# A nanobody against a heme NO binding protein

The starting design was a nanobody that lay with its CDR2 along a strand of its target, the heme NO binding protein from Flavobacteriia.

Target: MKGIVFTEFLQMVEDAHDYELVDQIINDVDPESEGVYTAVGTYSHTEIVALVVAYAQRSEQEVGEVLRKFGHHLLMVFHKSYPEFFEPNPTAFDLFSSIDNYIHIEVAKLYPDAELPRFEINKKTSGEMVMTYTSERKMSDLALGLIEKTLEHYKEDANIQRDFLNEDGSLVRFTITAQ

Starting nanobody: QVQLVESGGGLVQAGDSLRLSCAASGRTDILFAMAWFRQAPGKEREFVAAIERKSNVSYYADSVRGRFTISKDNAKNTVNLRMNSLKSEDTAIYYCAARKKGSYYYLYDPDDYDYWGQGTQVTVSS

The predicted pose of the binder on its target:
């Protein structure tokens, strides 16, 4: 996991609550980093999962709910930090189509050791998009949050169908239907 | 605290369409999702479809995907199931259910649902 994921997760917690809760979560986890992250640093996946679990417990939320909210936060961070990923894409469906064939390629050039999920486009029309999420990290709730916020950012009403294609959550199909 | 009332069941022919409705009343603000389950004679209750209350996210069993559509009307606190291209194996009692918890991995487990309607019969003749 890149350090920006950690700094933005903790920033989301601070924005929703205060720095005292951020300190409490860090203390609960006692991470190897001691809660000190750099944007370009690489840190354990288990460390971000532990921070998410600790926040979920203290805020009385489900882990999936926290990941989904984090997806909402991250989309706006990506828009602010990487406007070049959004500018060529006038619709949410155009942006989703560019994830694997453009955005992830550019991210891999900047961060060669990044572990990126795969988004295969199975269908795209003006009214419907079908894409399949594949990841060993099993964070389809984070992906769902990113999708939801993207649609909101583009001011597009849509229904989202999420299909778990296996039991472990590593293979998930999203069907997005314009309203 | 939450009451669920189904309507719209009946007898139809294979290939026909049917629309079920579920009206929720009481403390509906605490609900995460509403769902349809069905039970054929001699079989276990099985998941059909679910929809989240506060978002536009839906879920379907493989057996109904592409044929059934779940939708909601937030103003009326209703959830609808439109069933197209009905088959004889769709014959069952259809139950509306609702749940408070937002666990995404177990939306299809009937044991995780807190509130149930009394059911409505759907019979599909050949």
């Amino acid at each position: 996991m890149k350090g920006i994921v950690f700094t933005e997760f903790l920033q989301m917690v601070e924005d929703a609550h205060d720095y005292e809760l951020v300190d409490q979560i860090i203390n609960d986890v006692d991470p190897e980093s001691e809660g000190v992250y750099t944007a370009v640093g690489t840190y354990s996946h288990t460390e971000i999962v532990a921070l998410v679990v600790a926040y979920a417990q203290r805020s009385e939320q489900e882990v999936g709910e926290v990941l989904r909210k984090f997806g909402h936060h991250l989309l706006m961070v990506f828009h602010k930090s990487y406007p070049e990923f959004f500018e060529p894409n006038p619709t949410a469906f155009d942006l989703f189509s560019s994830i694997d064939n453009y955005i992830h390629i550019e991210v891999a050039k900047l961060y060669p050791d990044a572990e990126l999920p795969r988004f295969e486009i199975n269908k795209k029309t003006s009214g419907e998009m079908v894409m399949t999420y594949t990841s060993e990290r099993k964070m389809s709730d984070l992906a769902l949050g990113l999708i939801e916020k993207t649609l909101e950012h583009y001011k597009e009403d849509a229904n989202i169908q999420r299909d778990f294609l296996n039991e472990d959550g590593s293979l998930v199909r999203f069907t997005i239907t314009a309203q | 605290q939450v009451q669920l009332v189904e309507s719209g069941g009946g007898l139809v022919q294979a290939g026909d369409s049917l629309r079920l409705s579920c009206a929720a009343s009481g403390r509906t603000d605490i609900l995460f999702a509403m769902a349809w389950f069905r039970q054929a004679p001699g079989k276990e209750r099985e998941f059909v479809a679910a929809i989240e209350r506060k978002s536009n996210v839906s879920y379907y069993a493989d057996s109904v995907r592409g044929r059934f559509t779940i939708s909601k009307d937030n103003a009326k606190n209703t959830v609808n199931l439109r069933m197209n291209s009905l088959k004889s194996e769709d014959t069952a009692i259809y139950y509306c259910a609702a749940r408070k918890k937002g666990s995404y991995y177990y939306l299809y487990d009937p044991d995780d649902y807190d509130y149930w309607g009394q059911g409505t019969q759907v019979t599909v003749s050949s």

Numbering is sequential along each chain, not an antibody scheme. All structures, and every rise or fall in binding, were predicted by computation and never checked by measurement.

In CDR2, Asn56 and Ser58 paired backbone to backbone with the target strand carrying Ile160 and Arg162, while Glu52 and Ser55 held the target's Arg68 on a helix. From CDR3, Tyr104 also reached that arginine, and Tyr105 rested on target Phe164. This design was the first reference, the best so far, on which changes were made.

## CDR3 and the target strand

Round 1 made S103N/Y105F and ranked about level, leaving the reference unchanged. Position 103 lost a faint touch on target Glu62. Phe105 met target Phe164 as tyrosine had, suggesting that the hydroxyl mattered little.

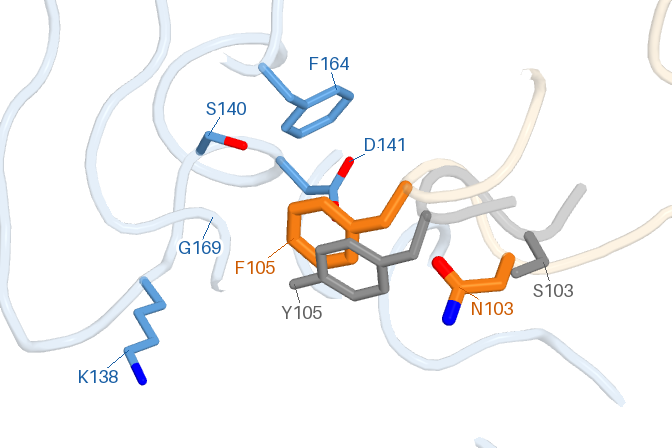
S103N/Y105F, old side chains gray and new orange, with target residues including Asp141 and Phe164 in blue. In every panel, a dashed line is a polar contact in that particular model; a bond that most other predictions lack is treated as absent in the text.

Round 2, Y104G/Y105K, gave a predicted gain and became the reference. Tyr104 had lain against target Gly64, Asp141 and Arg162 and hydrogen-bonded to Arg68. Glycine merely grazed the strand, and Lys105 hardly reached target Phe164. These thinner contacts do not explain the gain.

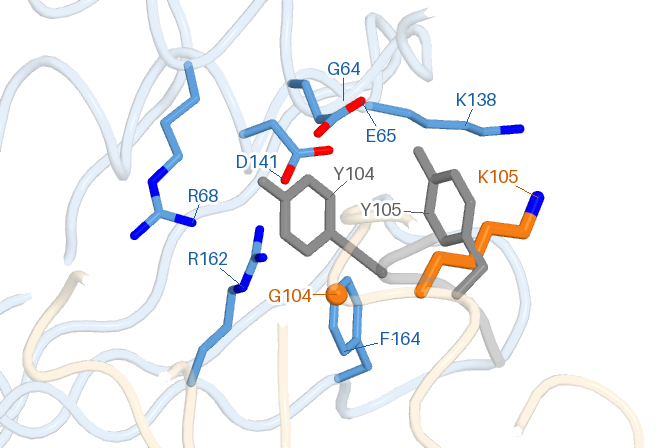
Y104G/Y105K with target Arg68, Asp141, Arg162 and Phe164.

Y59V/K101D, in round 3, ranked far worse and was dropped. Tyr59 had leaned on and hydrogen-bonded to target Arg162, and Lys101 had touched target Glu62. The variant could not be placed reliably, but valine cannot make that side-chain bond, and aspartate may have repelled the glutamate.

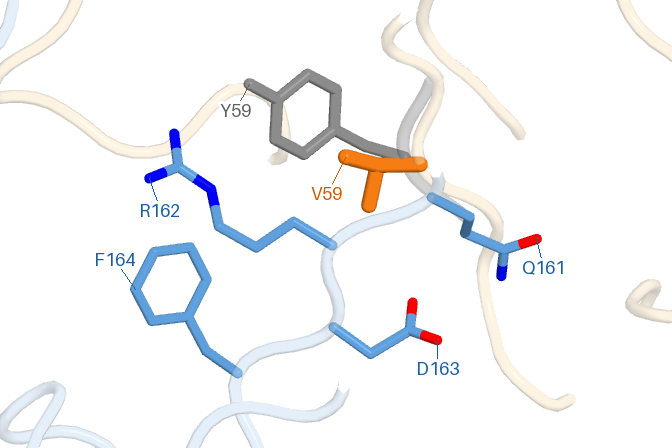
Y59V with the target strand from Gln161 to Phe164.

## The helical patch and the strand beside it

Round 4 introduced G102Y/Y106T in CDR3, ranked better and was carried forward. Gly102 had only skimmed target Glu62 and Glu65. Tyrosine spread across the target's Glu62, Gly64, Glu65, Arg68 and Asp141, hydrogen-bonding to Arg68 and Asp141. Thr106 reached target Phe164, where Tyr106 had held nothing steadily. Filling the helical patch plausibly helped, though neither change was tested alone.

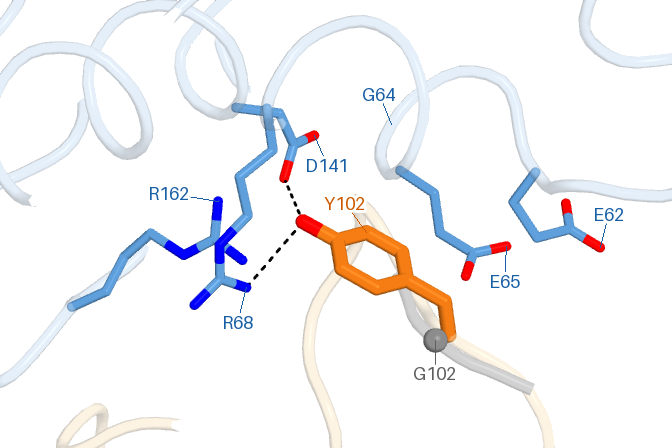
G102Y with target Glu62, Glu65, Arg68 and Asp141.

With S58T/L107I/D109G, round 5 brought a predicted gain and a new reference. Thr58 kept serine's backbone bonds to target Ile160 and Arg162, and positions 107 and 109 had no lasting contact before or after. Elsewhere, Asn56 settled against target Asn159, and Lys105 bonded to the backbone of target Glu167. Threonine's preference for strands may have contributed, but the credit cannot be assigned.

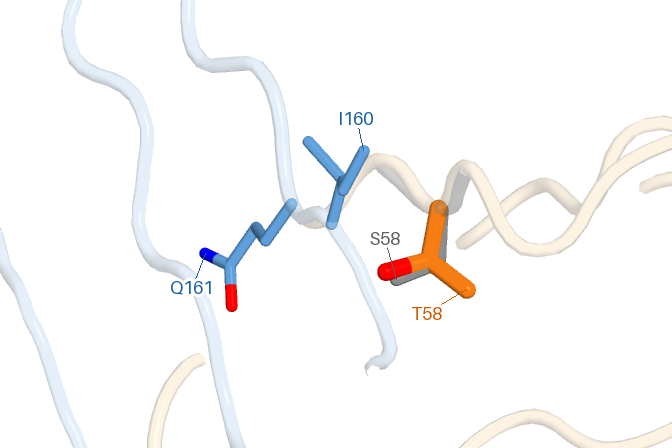
S58T with target Ile160 and Gln161.

Round 6 tried G104R/Y108D, a large predicted loss, so the reference stood. Unlike glycine, Arg104 formed a salt bridge with target Asp141 and bonded to the backbone of target Lys138. However, Asp108 gave up Tyr108's packing and hydrogen bond at target Phe164, and Tyr102 lost its bond to target Arg68. The losses apparently outweighed the new charge pair.

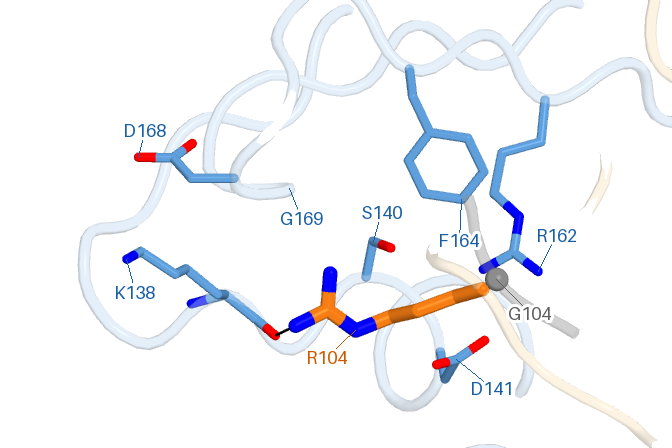
G104R with target Lys138, Asp141 and Arg162.

S55G/Y102G ranked far worse in round 7 and was set aside. Ser55 and Tyr102 had each hydrogen-bonded to target Arg68; the glycines did not, and the ring's broad packing vanished. New contacts, including a salt bridge from binder Arg99 to target Glu62, seemingly could not compensate.

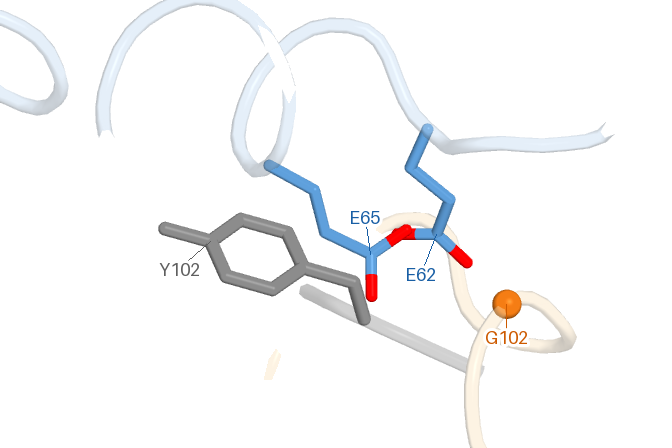
Y102G with target Glu62 and Glu65, the old binder overlaid on the new pose.

## CDR2 and the neighboring loops

In round 8, N56D/T58A produced a large predicted loss and was discarded. Both original residues had paired with the target strand, and the variant had no dependable pose. Backbone bonds need no particular side chain, so the cost may have come from added negative charge or alanine's weaker strand preference.

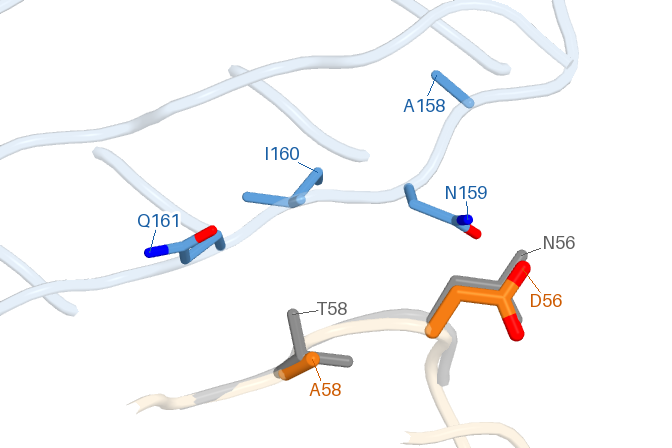
N56D/T58A with target Ala158 to Gln161, the variant overlaid on the earlier pose.

Round 9, E52L/Y59G, also ranked far worse than the reference. It removed the side chains behind Glu52's salt bridge to target Arg68 and Tyr59's hold on target Arg162. Releasing both arginines is a likely cause, though no trustworthy arrangement emerged to show it.

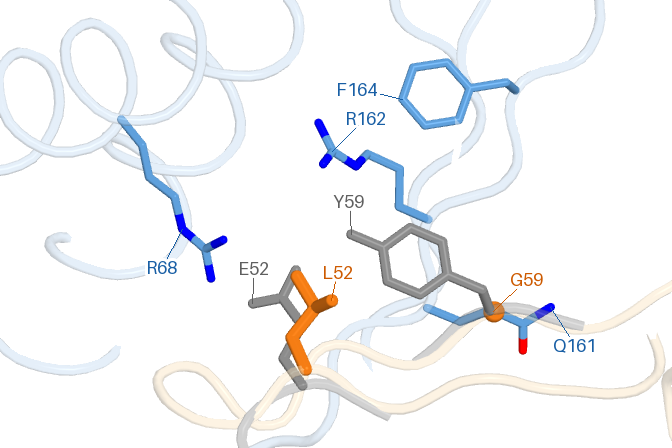
E52L/Y59G with target Arg68 and Arg162, the variant overlaid on the earlier pose.

The CDR3 changes of round 10, Y102K/G104L, gave a large predicted loss and were not kept. Lys102 touched target Glu62 and formed a salt bridge with target Glu65, but lacked tyrosine's bonds to Arg68 and Asp141. Leu104, like glycine, only brushed the target. Matching a charge seemed a poor substitute for covering the patch.

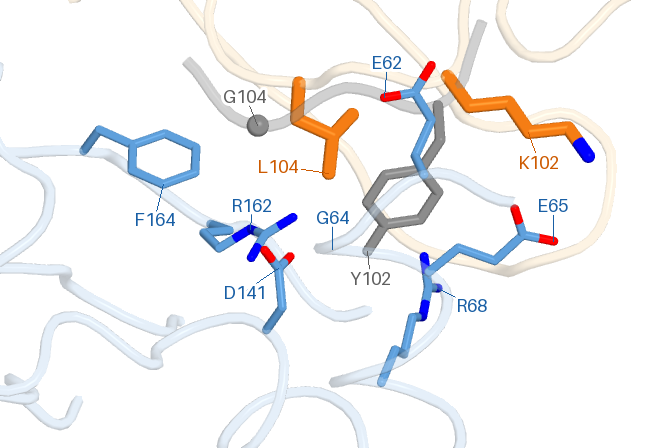
Y102K/G104L with target Glu62, Glu65, Arg68 and Asp141.

Round 11 paired F32Q/N56H and ranked worse, leaving the reference in place. His56 preserved asparagine's contacts with target Asn159 and Ile160, while position 32 in CDR1 lost a glancing touch on target Arg68. Lys101 also came away from target Glu62, so the cost may have been indirect.

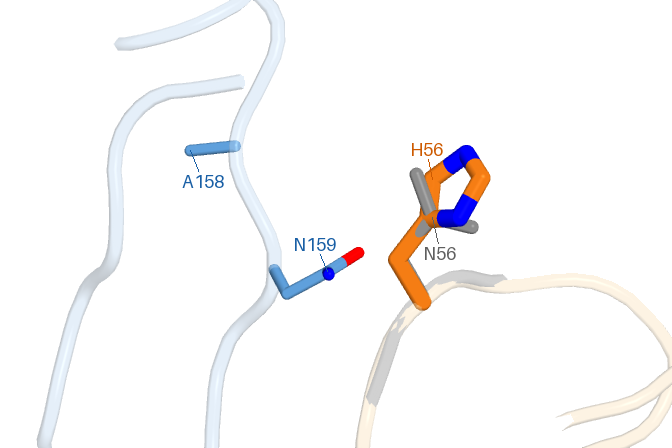
N56H with target Ala158 and Asn159.

F32Y/Y59Q followed in round 12, with a large predicted loss, and was dropped. Position 32 still just grazed target Arg68, but Gln59 only skimmed target Arg162, which tyrosine had packed against and bonded to. Lys101 left target Glu62, and Tyr102's bond to target Arg68 went too. Polarity alone at position 59 probably could not replace the ring.

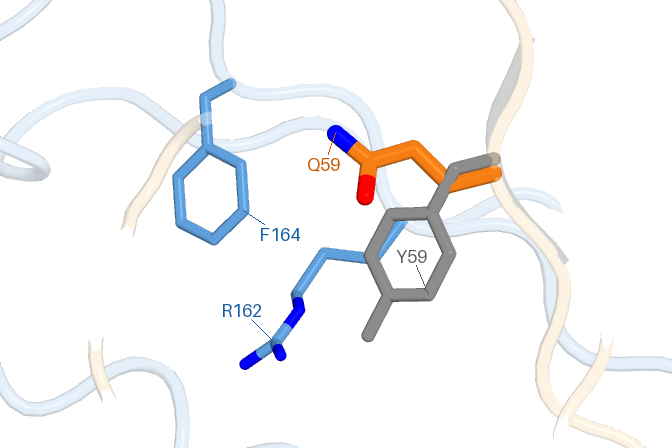
Y59Q with target Arg162 and Phe164.

## From the target's acidic loop to its helices

Round 13 made Y59D/K105N, which ranked far worse and was not retained. Tyr59 had engaged target Arg162, while Lys105 had lain on target Phe164 and Glu167, bonding to the latter's backbone. The variant's placement was uncertain. Aspartate can pair with arginine, but both replacements may have been too short to preserve the packing.

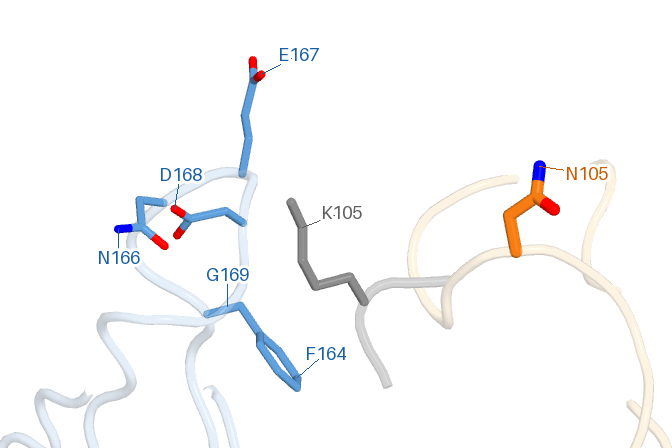
K105N with target Phe164 and Glu167, the variant overlaid on the earlier pose.

For Y102L/G104A, round 14 returned a large predicted loss, and the reference held. Leu102 still touched target Glu62 and Glu65 but no longer Arg68 or Asp141, presumably for want of tyrosine's length and hydroxyl. Ala104 gained packing against target Phe164, while Lys101's salt bridge and Lys105's hydrogen bond disappeared.

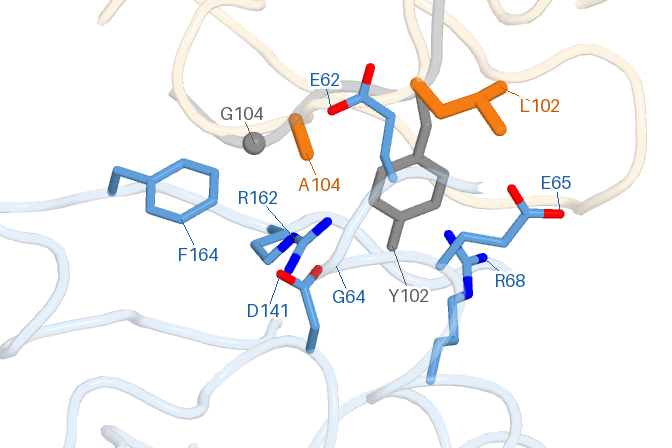
Y102L/G104A with target Glu62, Glu65, Arg68, Asp141 and Phe164.

Round 15 combined V57H/Y102L, ranked far worse and was discarded. Val57 had made a hydrophobic contact with target Leu144, which a larger, polar histidine may suit poorly. With Tyr102 also removed from the helical patch and no reliable pose, the effects could not be separated.

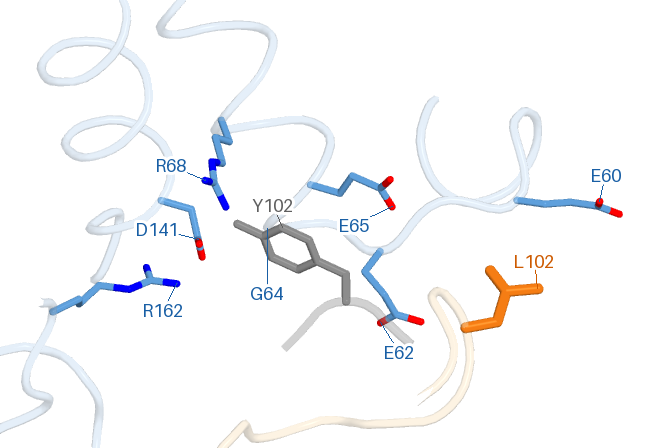
Y102L with target Glu62, Glu65, Arg68 and Asp141, the variant overlaid on the earlier pose.

Y102G/K105Y/T106Y, in round 16, led to a large predicted loss and was not adopted. Gly102 offered only a backbone bond to target Glu62 in place of the ring's network. Position 105 moved from target Phe164 and Glu167 to Asp141, and position 106, by then without steady contact, gained just a light touch on target Glu167. Uncovering the helical patch again seemed costly.

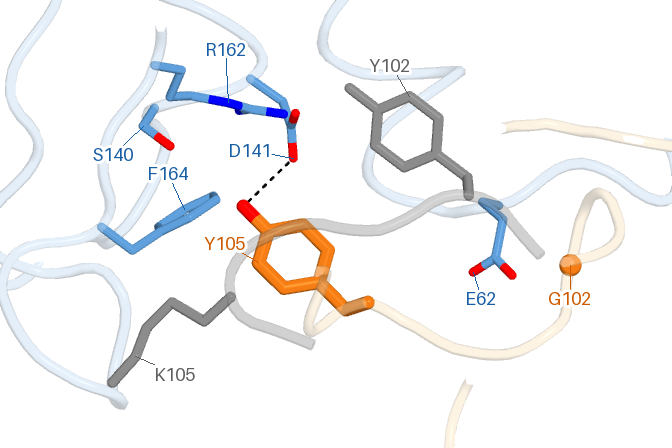
Y102G/K105Y with target Glu62, Asp141 and Phe164, the old binder overlaid on the new pose.

## The whole interface

The best design came from round 5. It carried S58T/G102Y/Y104G/Y105K/Y106T/L107I/D109G and ranked far better than the start, with a confidently predicted interface.

Final nanobody: QVQLVESGGGLVQAGDSLRLSCAASGRTDILFAMAWFRQAPGKEREFVAAIERKSNVTYYADSVRGRFTISKDNAKNTVNLRMNSLKSEDTAIYYCAARKKYSGKTIYGPDDYDYWGQGTQVTVSS

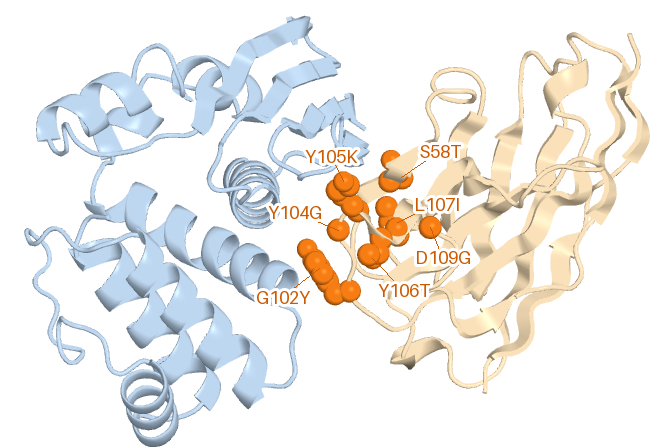
The final complex, target pale blue and binder pale orange, with side chains that differ from the start as orange spheres.

The predictions favored a CDR2 paired with the target strand through Asn56 and Thr58, with hydrophobic Val57 on target Leu144 and Tyr59 against target Arg162. Target Arg68 was best served by acidic Glu52 and the hydroxyl-bearing Ser55 and Tyr102, the last also bridging to target Asp141. Around these, the favored binder placed Lys101 at target Glu62, long Lys105 at target Glu167 and aromatic Tyr108 on target Phe164, with glycine at 104.

Because changes came in groups, individual roles remain inferences. Still, the predictions favored keeping the tyrosines at 59 and 102, avoiding new aspartates facing this largely acidic site, and never trading a well-packed, hydrogen-bonding ring for a new salt bridge.